# Side-chain substitutions in a minibinder directed at TnpV

The surface that this minibinder covers on the TnpV protein of Eubacteriales is mostly helical, with a strand and loop segments alongside. It mixes aliphatic and aromatic side chains with charged groups of both signs.

Target sequence: MKKYITDENTGISYTLVGDVYIPNLVSTDTNYKIGYWCRKHKEYIKQYKPAFYTTLLTQCKLNSYLHDVNVRATEMYDTLVKQLAEQENITEYLKATDMMLWVQKMNNILNRAREIVYNEFVIEYCNNL

Starting binder, 63 residues: SEMLRIVRLRIMLFEIEIKVLESLLKNDKKMSKAKRQKNKEDLRDDRAGLAIYKKAEKVLAAQ

Here is the predicted structure of the unmutated complex.
């Protein structure tokens, strides 16, 4: 079985892990929702940490670094949203009985999680290395 | 597997974001034209991301 394949119809690439193909999360630069944190951190270090950016670029390590940031930031974001929703008792019952309140509460949680992850993985990540 | 858990968490988050955007587009009467267009684009992108991750889930669950 090939290590790397691309679905010609969608353009999505896959990596063989064991005997299972999984989507290559870094290859989604055309989908801003999947590569969001990678893109935001790249913008930040290019503007505010240009020596660090240039070092990664000249060592051919920029893409692997940004992939790691994106994976870690995405996992933190998803975990935070789940944890905050549980802590605030945002339930399927609320969704069924007062949809607009559920939407307001979830939108607030999504925004707060984005701010936390942005500070941790877009701004502060390279400072804590 | 750990990868299956991560993929399922991403699916849940895409579904939450989609529901929020759908409800706002349907029910927010004060949304500006610019914000409405941005929300439509975000919804399209979330739906595309969900499709990618549901495909991955099917493959991983078949192990």
């Amino acid at each position: 079985m090939k290590k790397y394949i691309t679905d010609e119809n969608t353009g999505i690439s896959y990596t063989l892990v064991g005997d299972v193909y999984i989507p290559n999360l870094v290859s989604t630069d055309t989908n801003y929702k999947i590569g969001y944190w990678c893109r935001k951190h790249k913008e930040y270090i290019k503007q505010y940490k240009p020596a660090f950016y240039t070092t990664l670029l000249t060592q051919c390590k920029l893409n692997s670094y940004l992939h790691d940031v994106n994976v870690r930031a995405t996992e933190m974001y998803d975990t935070l949203v789940k944890q905050l929703a549980e802590q605030e008792n945002i339930t399927e019952y609320l969704k069924a009985t007062d949809m607009m309140l559920w939407v307001q509460k979830m939108n607030n949680i999504l925004n707060r999680a984005r701010e936390i992850v942005y500070n941790e993985f877009v701004i502060e990540y390279c400072n804590n290395l | 597997s750990e990868m299956l858990r991560i993929v399922r968490l991403r699916i849940m988050l895409f579904e939450i974001e989609i529901k929020v955007l759908e409800s706002l587009l349907k029910n927010d009467k004060k949304m500006s034209k610019a914000k409405r267009q941005k929300n439509k684009e975000d919804l399209r992108d979330d739906r595309a991301g969900l499709a990618i991750y549901k495909k991955a889930e099917k493959v991983l669950a078949a192990q």

Helix 1 of the binder runs from target residues T74, Y77, D78 and V81 toward W102, V103, M106 and L110, with the target's K95 and R114 also within reach. Helix 2 lies against the target's P23, K33 and I34.

All structures and changes in binding described here come from computation, not from measurement. Each variant is built on, and compared with, the best design up to that point, called the parent sequence. Substitutions always refer to the binder.

## 1. M12->W

M12->W is predicted to stabilize the complex greatly. The methionine, on helix 1, has no lasting contact with the target, whereas tryptophan rests against the target's V81 and K82, and the binder's L13 now also reaches target Y77. The broad indole ring probably covers nonpolar surface on the valine and the lysine stem that methionine leaves exposed. W12 is carried forward.

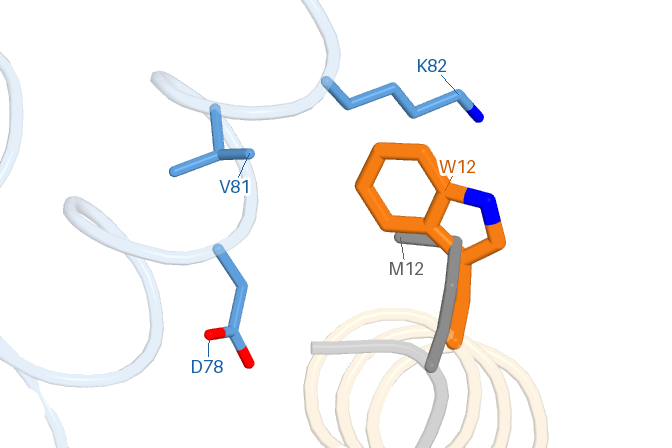
M12->W near target D78, V81 and K82, with the old side chain in gray, the new one in orange and target residues in blue. Only one of the repeated predictions is pictured each time, with dashes for its possible hydrogen bonds; a bond that most other predictions lack is treated as absent in the text.

## 2. R10->K

R10->K is computed to be strongly unfavorable, and the parent sequence stands. Arginine on helix 1 lies against the target's T74 and D78 and forms a salt bridge with the latter. Lysine keeps the salt bridge but loses the packing, and the binder shifts position. Positive charge alone thus seems insufficient, and the flat guanidinium group may supply a fit that an amine cannot.

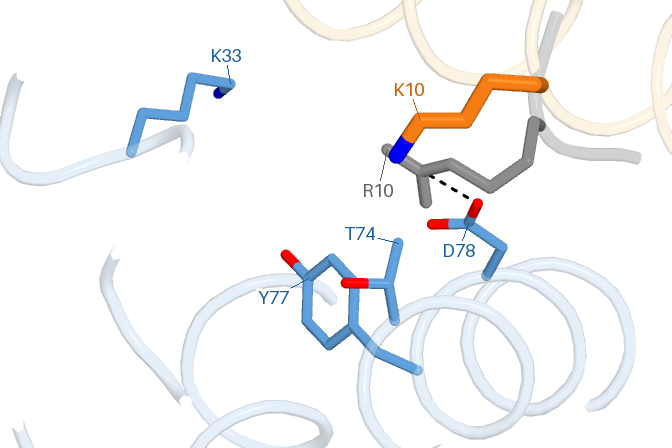
R10->K with target residues K33, T74, Y77 and D78.

## 3. L13->N and K38->V

The variant combining L13->N and K38->V underperforms badly in silico and is dropped. In the parent sequence, L13 on helix 1 sits against target Y77, D78 and V81, while K38 on helix 2 only grazes target Y32. The variant cannot be placed reliably on the target. Burying a polar amide in place of leucine is a plausible cause, although the two substitutions are not separated.

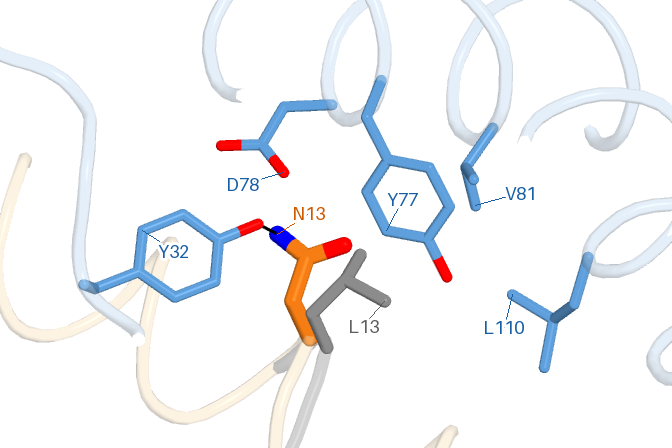
L13->N with target residues Y77, D78, V81 and L110.

## 4. L13->V and K19->D

Together, L13->V and K19->D are computed to be favorable, and both enter the parent sequence. Valine gives up target V81 but retains Y77 and D78, and the binder's I16 gains contact with target L110. Farther along helix 1, K19 lies against the target's K95, M99 and W102; aspartate loses M99, keeps the others and forms a salt bridge with K95. Replacing like charges with an opposite pair could explain the gain, but either substitution may contribute.

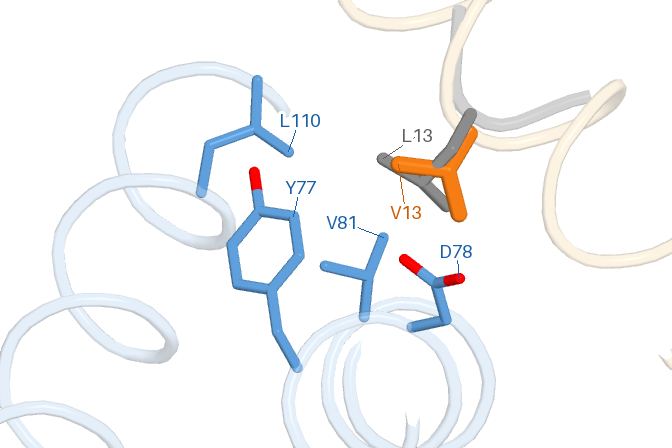
L13->V beside target residues Y77, D78, V81 and L110.

## 5. V20->W and A48->V

Pairing V20->W with A48->V is predicted to destabilize the complex severely, so neither is kept. V20 on helix 1 nestles among the target's W102, N107 and L110, whereas A48 on helix 2 has no consistent partner on the target. No dependable model of the new complex emerges. Tryptophan may be too large for the space valine fills, though a cost from V48 cannot be excluded.

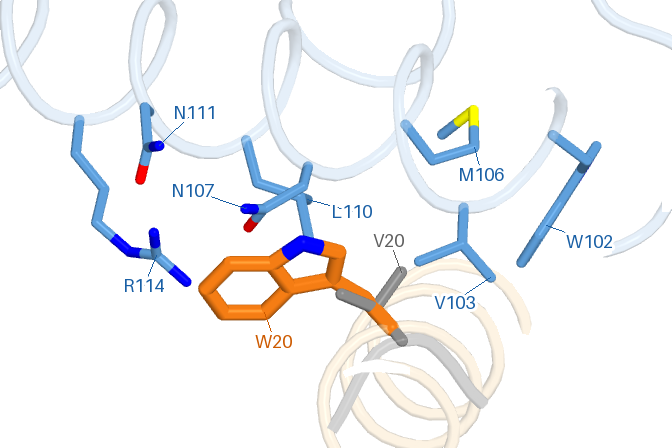
V20->W laid onto the pose of the parent sequence, among target W102, V103, M106, N107 and L110.

## 6. R10->F and I16->K

With R10->F and I16->K, the binder underperforms by a wide margin in silico, and the parent sequence is retained. Both sites are on helix 1, where R10 pairs with target D78 and I16 meets target W102, M106 and L110. The variant's placement is too uncertain to assign contacts. Phenylalanine cannot form the salt bridge, and lysine brings a charge to a hydrophobic patch, so either could be responsible.

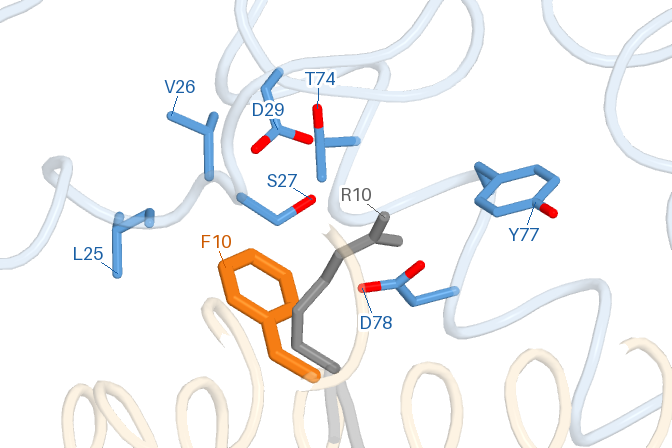
R10->F with target residues L25, T74, Y77 and D78.

## 7. D46->H and I52->A

D46->H and I52->A, both on helix 2, are computed to be neutral together and are not adopted. Position 46 only brushes target K33 with either side chain. I52 has a marginal contact with target I22, while alanine, in a shifted binder, meets the target's I12, Y14 and P23. The binder's V20 meanwhile loses target W102, so gains and losses may cancel.

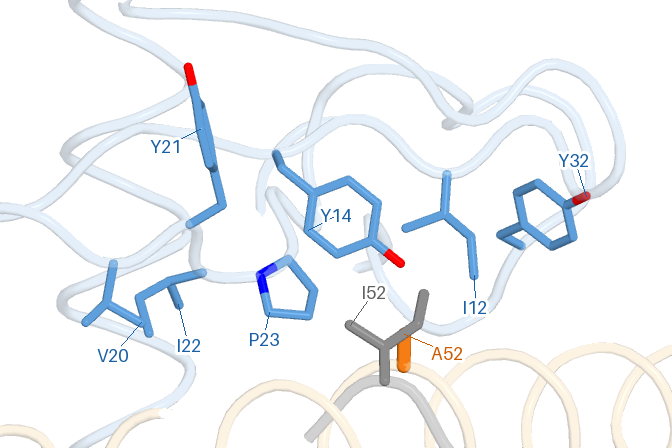
I52->A with target residues I12, Y14, I22 and P23.

## 8. V20->D

V20->D is predicted to destabilize the complex greatly, and valine stays. In place of its contacts with target W102, N107 and L110, there is no trustworthy bound arrangement to examine. Aspartate is close to valine in size, so the likely penalty is the removal of water from a carboxylate in a largely nonpolar site. Here the effect belongs to position 20 alone.

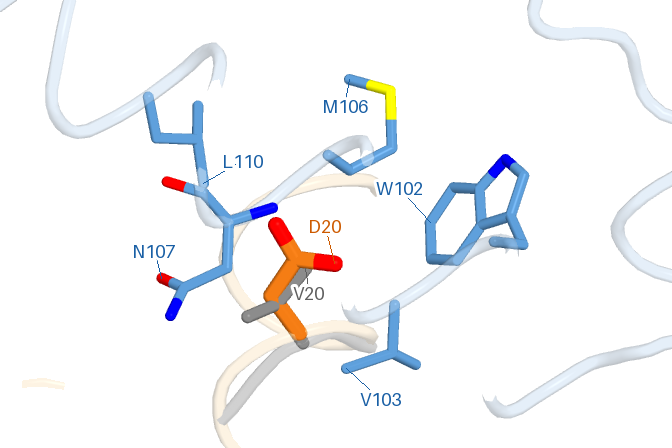
V20->D superimposed on the pose of the parent sequence, with target W102, V103, M106, N107 and L110.

## 9. I6->K

I6->K outperforms the parent sequence in silico and is carried forward. Isoleucine, near the start of helix 1, makes no persistent contact with the target. Lysine lies along target E75 and forms a salt bridge with it, suggesting that a long cationic side chain suits this acidic edge. On helix 2, the binder's D42 and D45 also pick up target K33, and its Y53 meets target I34.

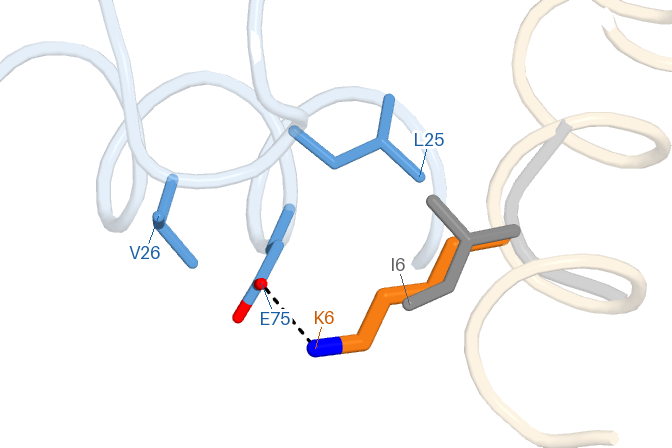
I6->K with target residues L25, V26 and E75.

## 10. V20->L and D46->L

The combination of V20->L and D46->L is computed to be unfavorable and is set aside. L20 keeps target N107 but exchanges W102 and L110 for V103, while L46 touches target K33 as aspartate does. The binder's I16 and E17 lose target L110 and its S23 loses target V103, although its L60 gains target V17. The longer residue at position 20 may lift helix 1, but removing a negative charge beside target K33 could also matter.

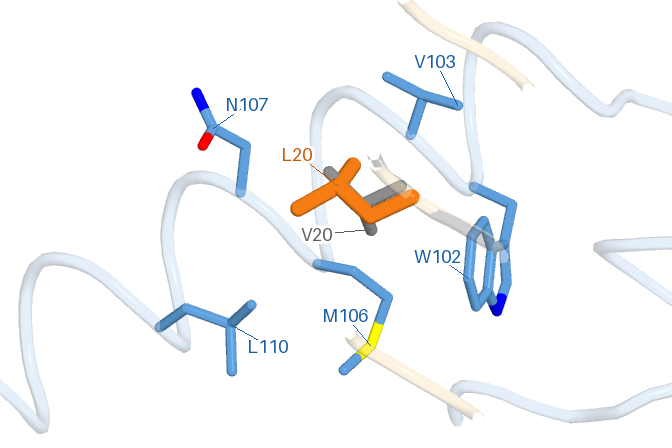
V20->L among target residues W102, V103, M106, N107 and L110.

## 11. L9->A and E17->S

L9->A with E17->S underperforms in silico, leaving the parent sequence unchanged. On helix 1, L9 covers target D78 and K82, while E17 hydrogen-bonds to target Y77, leans on L110 and forms a salt bridge with R114. Alanine retains only a glancing contact with target D78, and serine with target L110; the binder's Y53 also loses target I34. Both replacements appear too short, and their separate costs are unknown.

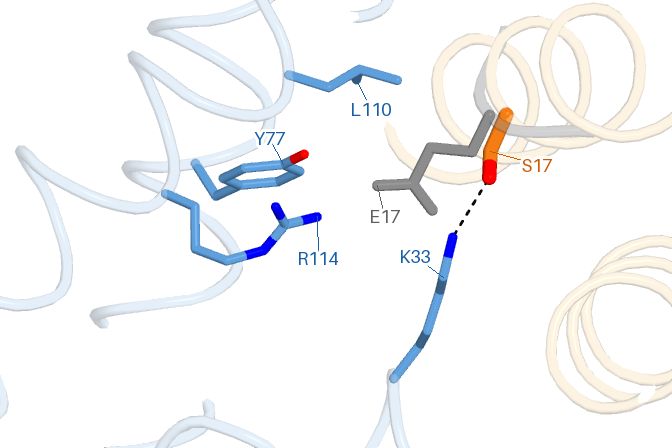
E17->S with target residues K33, Y77, L110 and R114.

## 12. L24->T

L24->T is predicted to leave the stability of the complex essentially unchanged, and leucine is retained. L24, late in helix 1, contacts target V103, whereas threonine finds no regular partner. The contact between binder Y53 and target I34 also disappears. Neither interaction seems to contribute much by itself.

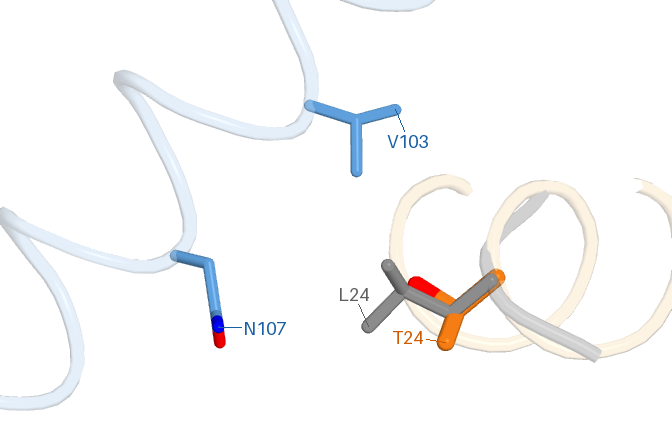
L24->T near target residues V103 and N107.

## 13. S23->W

S23->W performs on a par with the parent sequence in silico and is not taken up. Serine on helix 1 touches target V103, and tryptophan extends this to M99 and M100. The binder's L60 gains target V17, but its N27 loses target M100, and its D42 and D45 lose target K33. The added nonpolar contact may merely compensate for what is displaced.

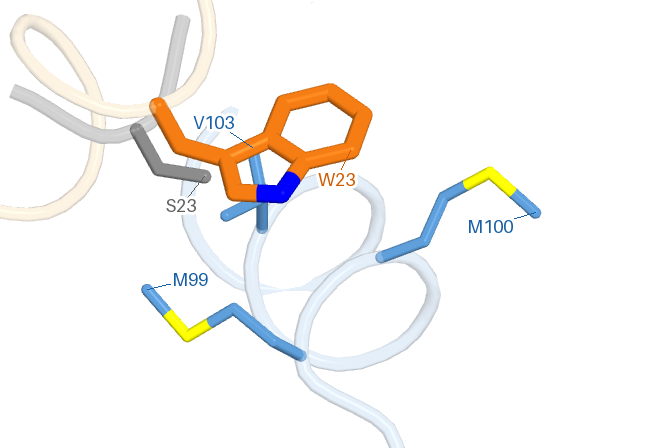
S23->W with target residues M99, M100 and V103.

## 14. R10->M

R10->M is predicted to destabilize the complex, so arginine remains. Methionine scarcely reaches target D78, giving up the salt bridge and the contact with target T74. The binder moves, and target K33 now pairs with its E17 while losing its D42, D45 and D46. A long, flexible but uncharged side chain apparently cannot hold helix 1 as arginine does.

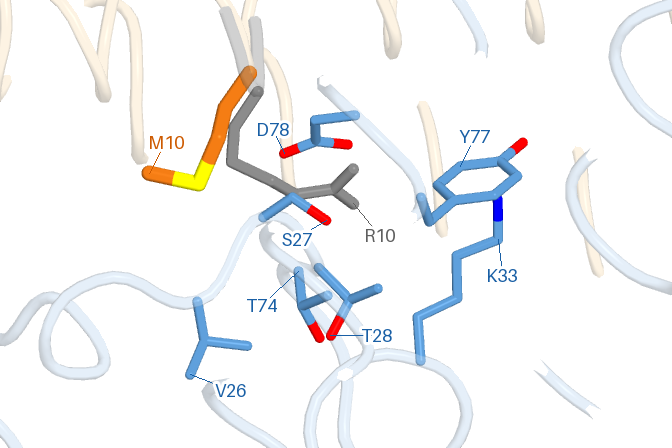
R10->M beside target residues K33, T74, Y77 and D78.

## 15. L9->Y

For L9->Y, the computed effect is unfavorable, and leucine is kept. Tyrosine lies against the same target residues as leucine, D78 and K82, so the contacts do not explain the difference. A rigid ring may simply fit this spot less well than a branched aliphatic chain.

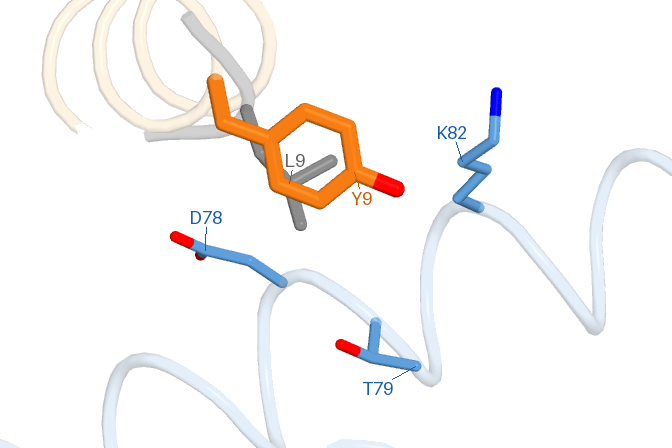
L9->Y with target residues D78, T79 and K82.

## 16. S23->Y

S23->Y is computed to be neither favorable nor unfavorable, and the parent sequence stands. Tyrosine adds target M99 and M100 to serine's contact with V103, while the binder's N27 loses target M100. As with tryptophan, the ring seems partly to take over surface that a neighbor already covers.

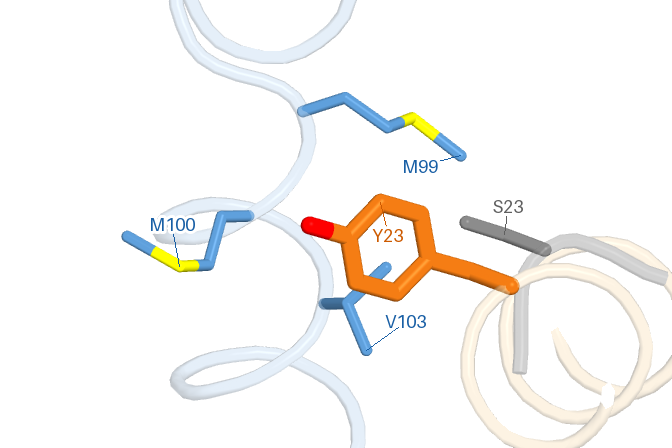
S23->Y beside target residues M99, M100 and V103.

## 17. V13->M

V13->M underperforms the parent sequence in silico and is discarded. Methionine keeps target Y77 and D78 and adds V81, and the binder's M3 and L60 gain target T15 and V17, respectively. However, binder I16 and E17 both lose target L110, and E17 loses its hydrogen bond to target Y77. The longer side chain probably props the middle of helix 1 away from interactions worth more than those it adds.

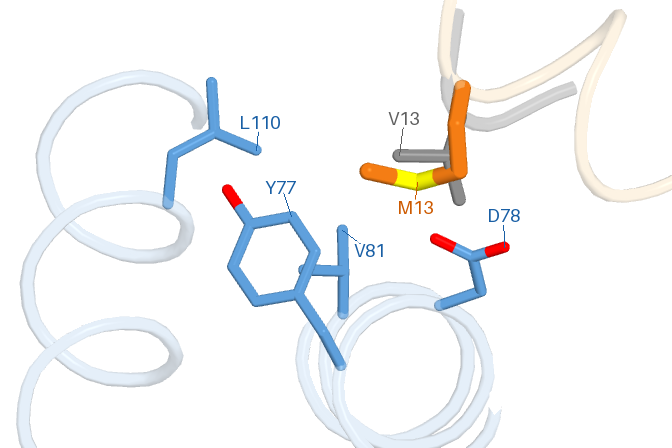
V13->M with target residues Y77, D78, V81 and L110.

## 18. S23->V

S23->V makes no appreciable difference in silico, and serine stays. Valine reaches target M99 and M100 as well as serine's partner V103, while binder Y53 loses target I34. Binder N27 is not displaced this time, which suggests that covering these methionines offers little in itself, whether the side chain is small or aromatic.

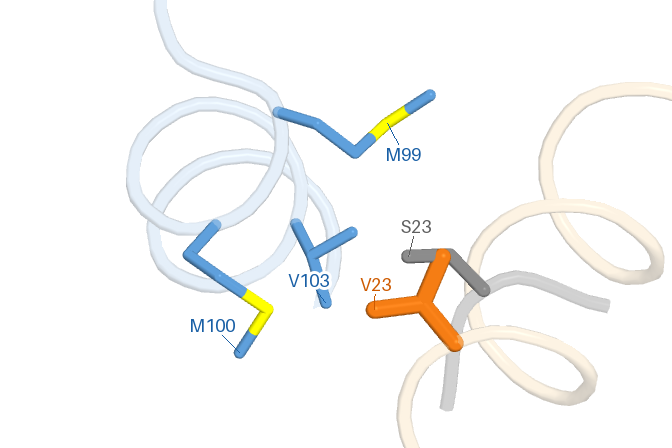
S23->V near target residues M99, M100 and V103.

## 19. R10->Y

R10->Y is computed to be highly unfavorable and is not retained. Tyrosine contacts target L25 and D78 but lacks arginine's salt bridge and its contact with target T74. Binder V13 loses target Y77, and binder D42 and D45 lose target K33, while binder A56 and L60 gain target V17. An aromatic ring, though planar like a guanidinium group, appears unable to replace arginine's combination of shape and charge.

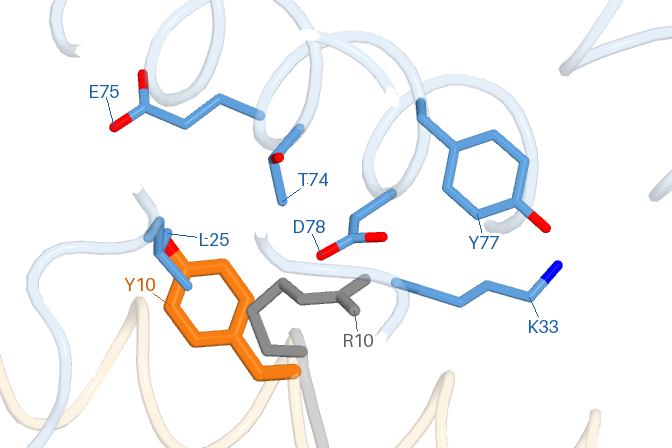
R10->Y with target residues L25, T74, Y77 and D78.

## The resulting design

The best design overall is variant 9, which carries I6->K, M12->W, L13->V and K19->D. It far outperforms the starting binder in silico, and its interface is modelled with confidence.

Final sequence: SEMLRKVRLRIWVFEIEIDVLESLLKNDKKMSKAKRQKNKEDLRDDRAGLAIYKKAEKVLAAQ

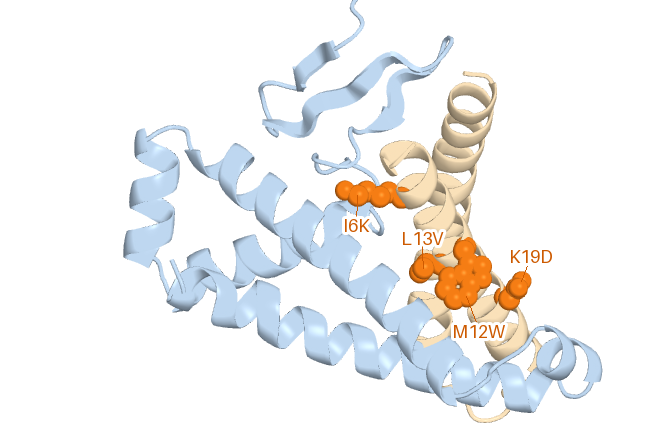
The whole final complex, with the target in pale blue, the binder in pale orange and the side chains that differ from the start as orange spheres.

## What the predictions favor against TnpV

The predictions favor an interface carried by binder helix 1, with closely sized nonpolar side chains. Tryptophan at position 12, over target V81 and K82, gives the clearest gain, and leucine is preferred to tyrosine at position 9. Valine suits position 13 better than methionine, while I16 and V20 fill the patch around target W102 and L110. Aspartate at position 20 is strongly disfavored. Larger residues there, polar residues at 13 or 16, and alanine at 9 also look best avoided, although that evidence comes from paired substitutions.

Around this core, the predictions favor complementary charges: binder K6 with target E75, R10 with target D78, E17 with target R114 and Y77, and D19 with target K95. The contributions of E17 and D19 are not isolated. Position 10 calls specifically for arginine, since lysine, methionine and tyrosine each fall short.

Binder positions 23 and 24 tolerate the substitutions tried without predicted benefit. Helix 2 offers acidic residues to target K33 and a tyrosine to target L25 and I34, but several of its contacts come and go with little computed effect. Extra contact at these margins appears to be a poor trade whenever it disturbs the seating of helix 1.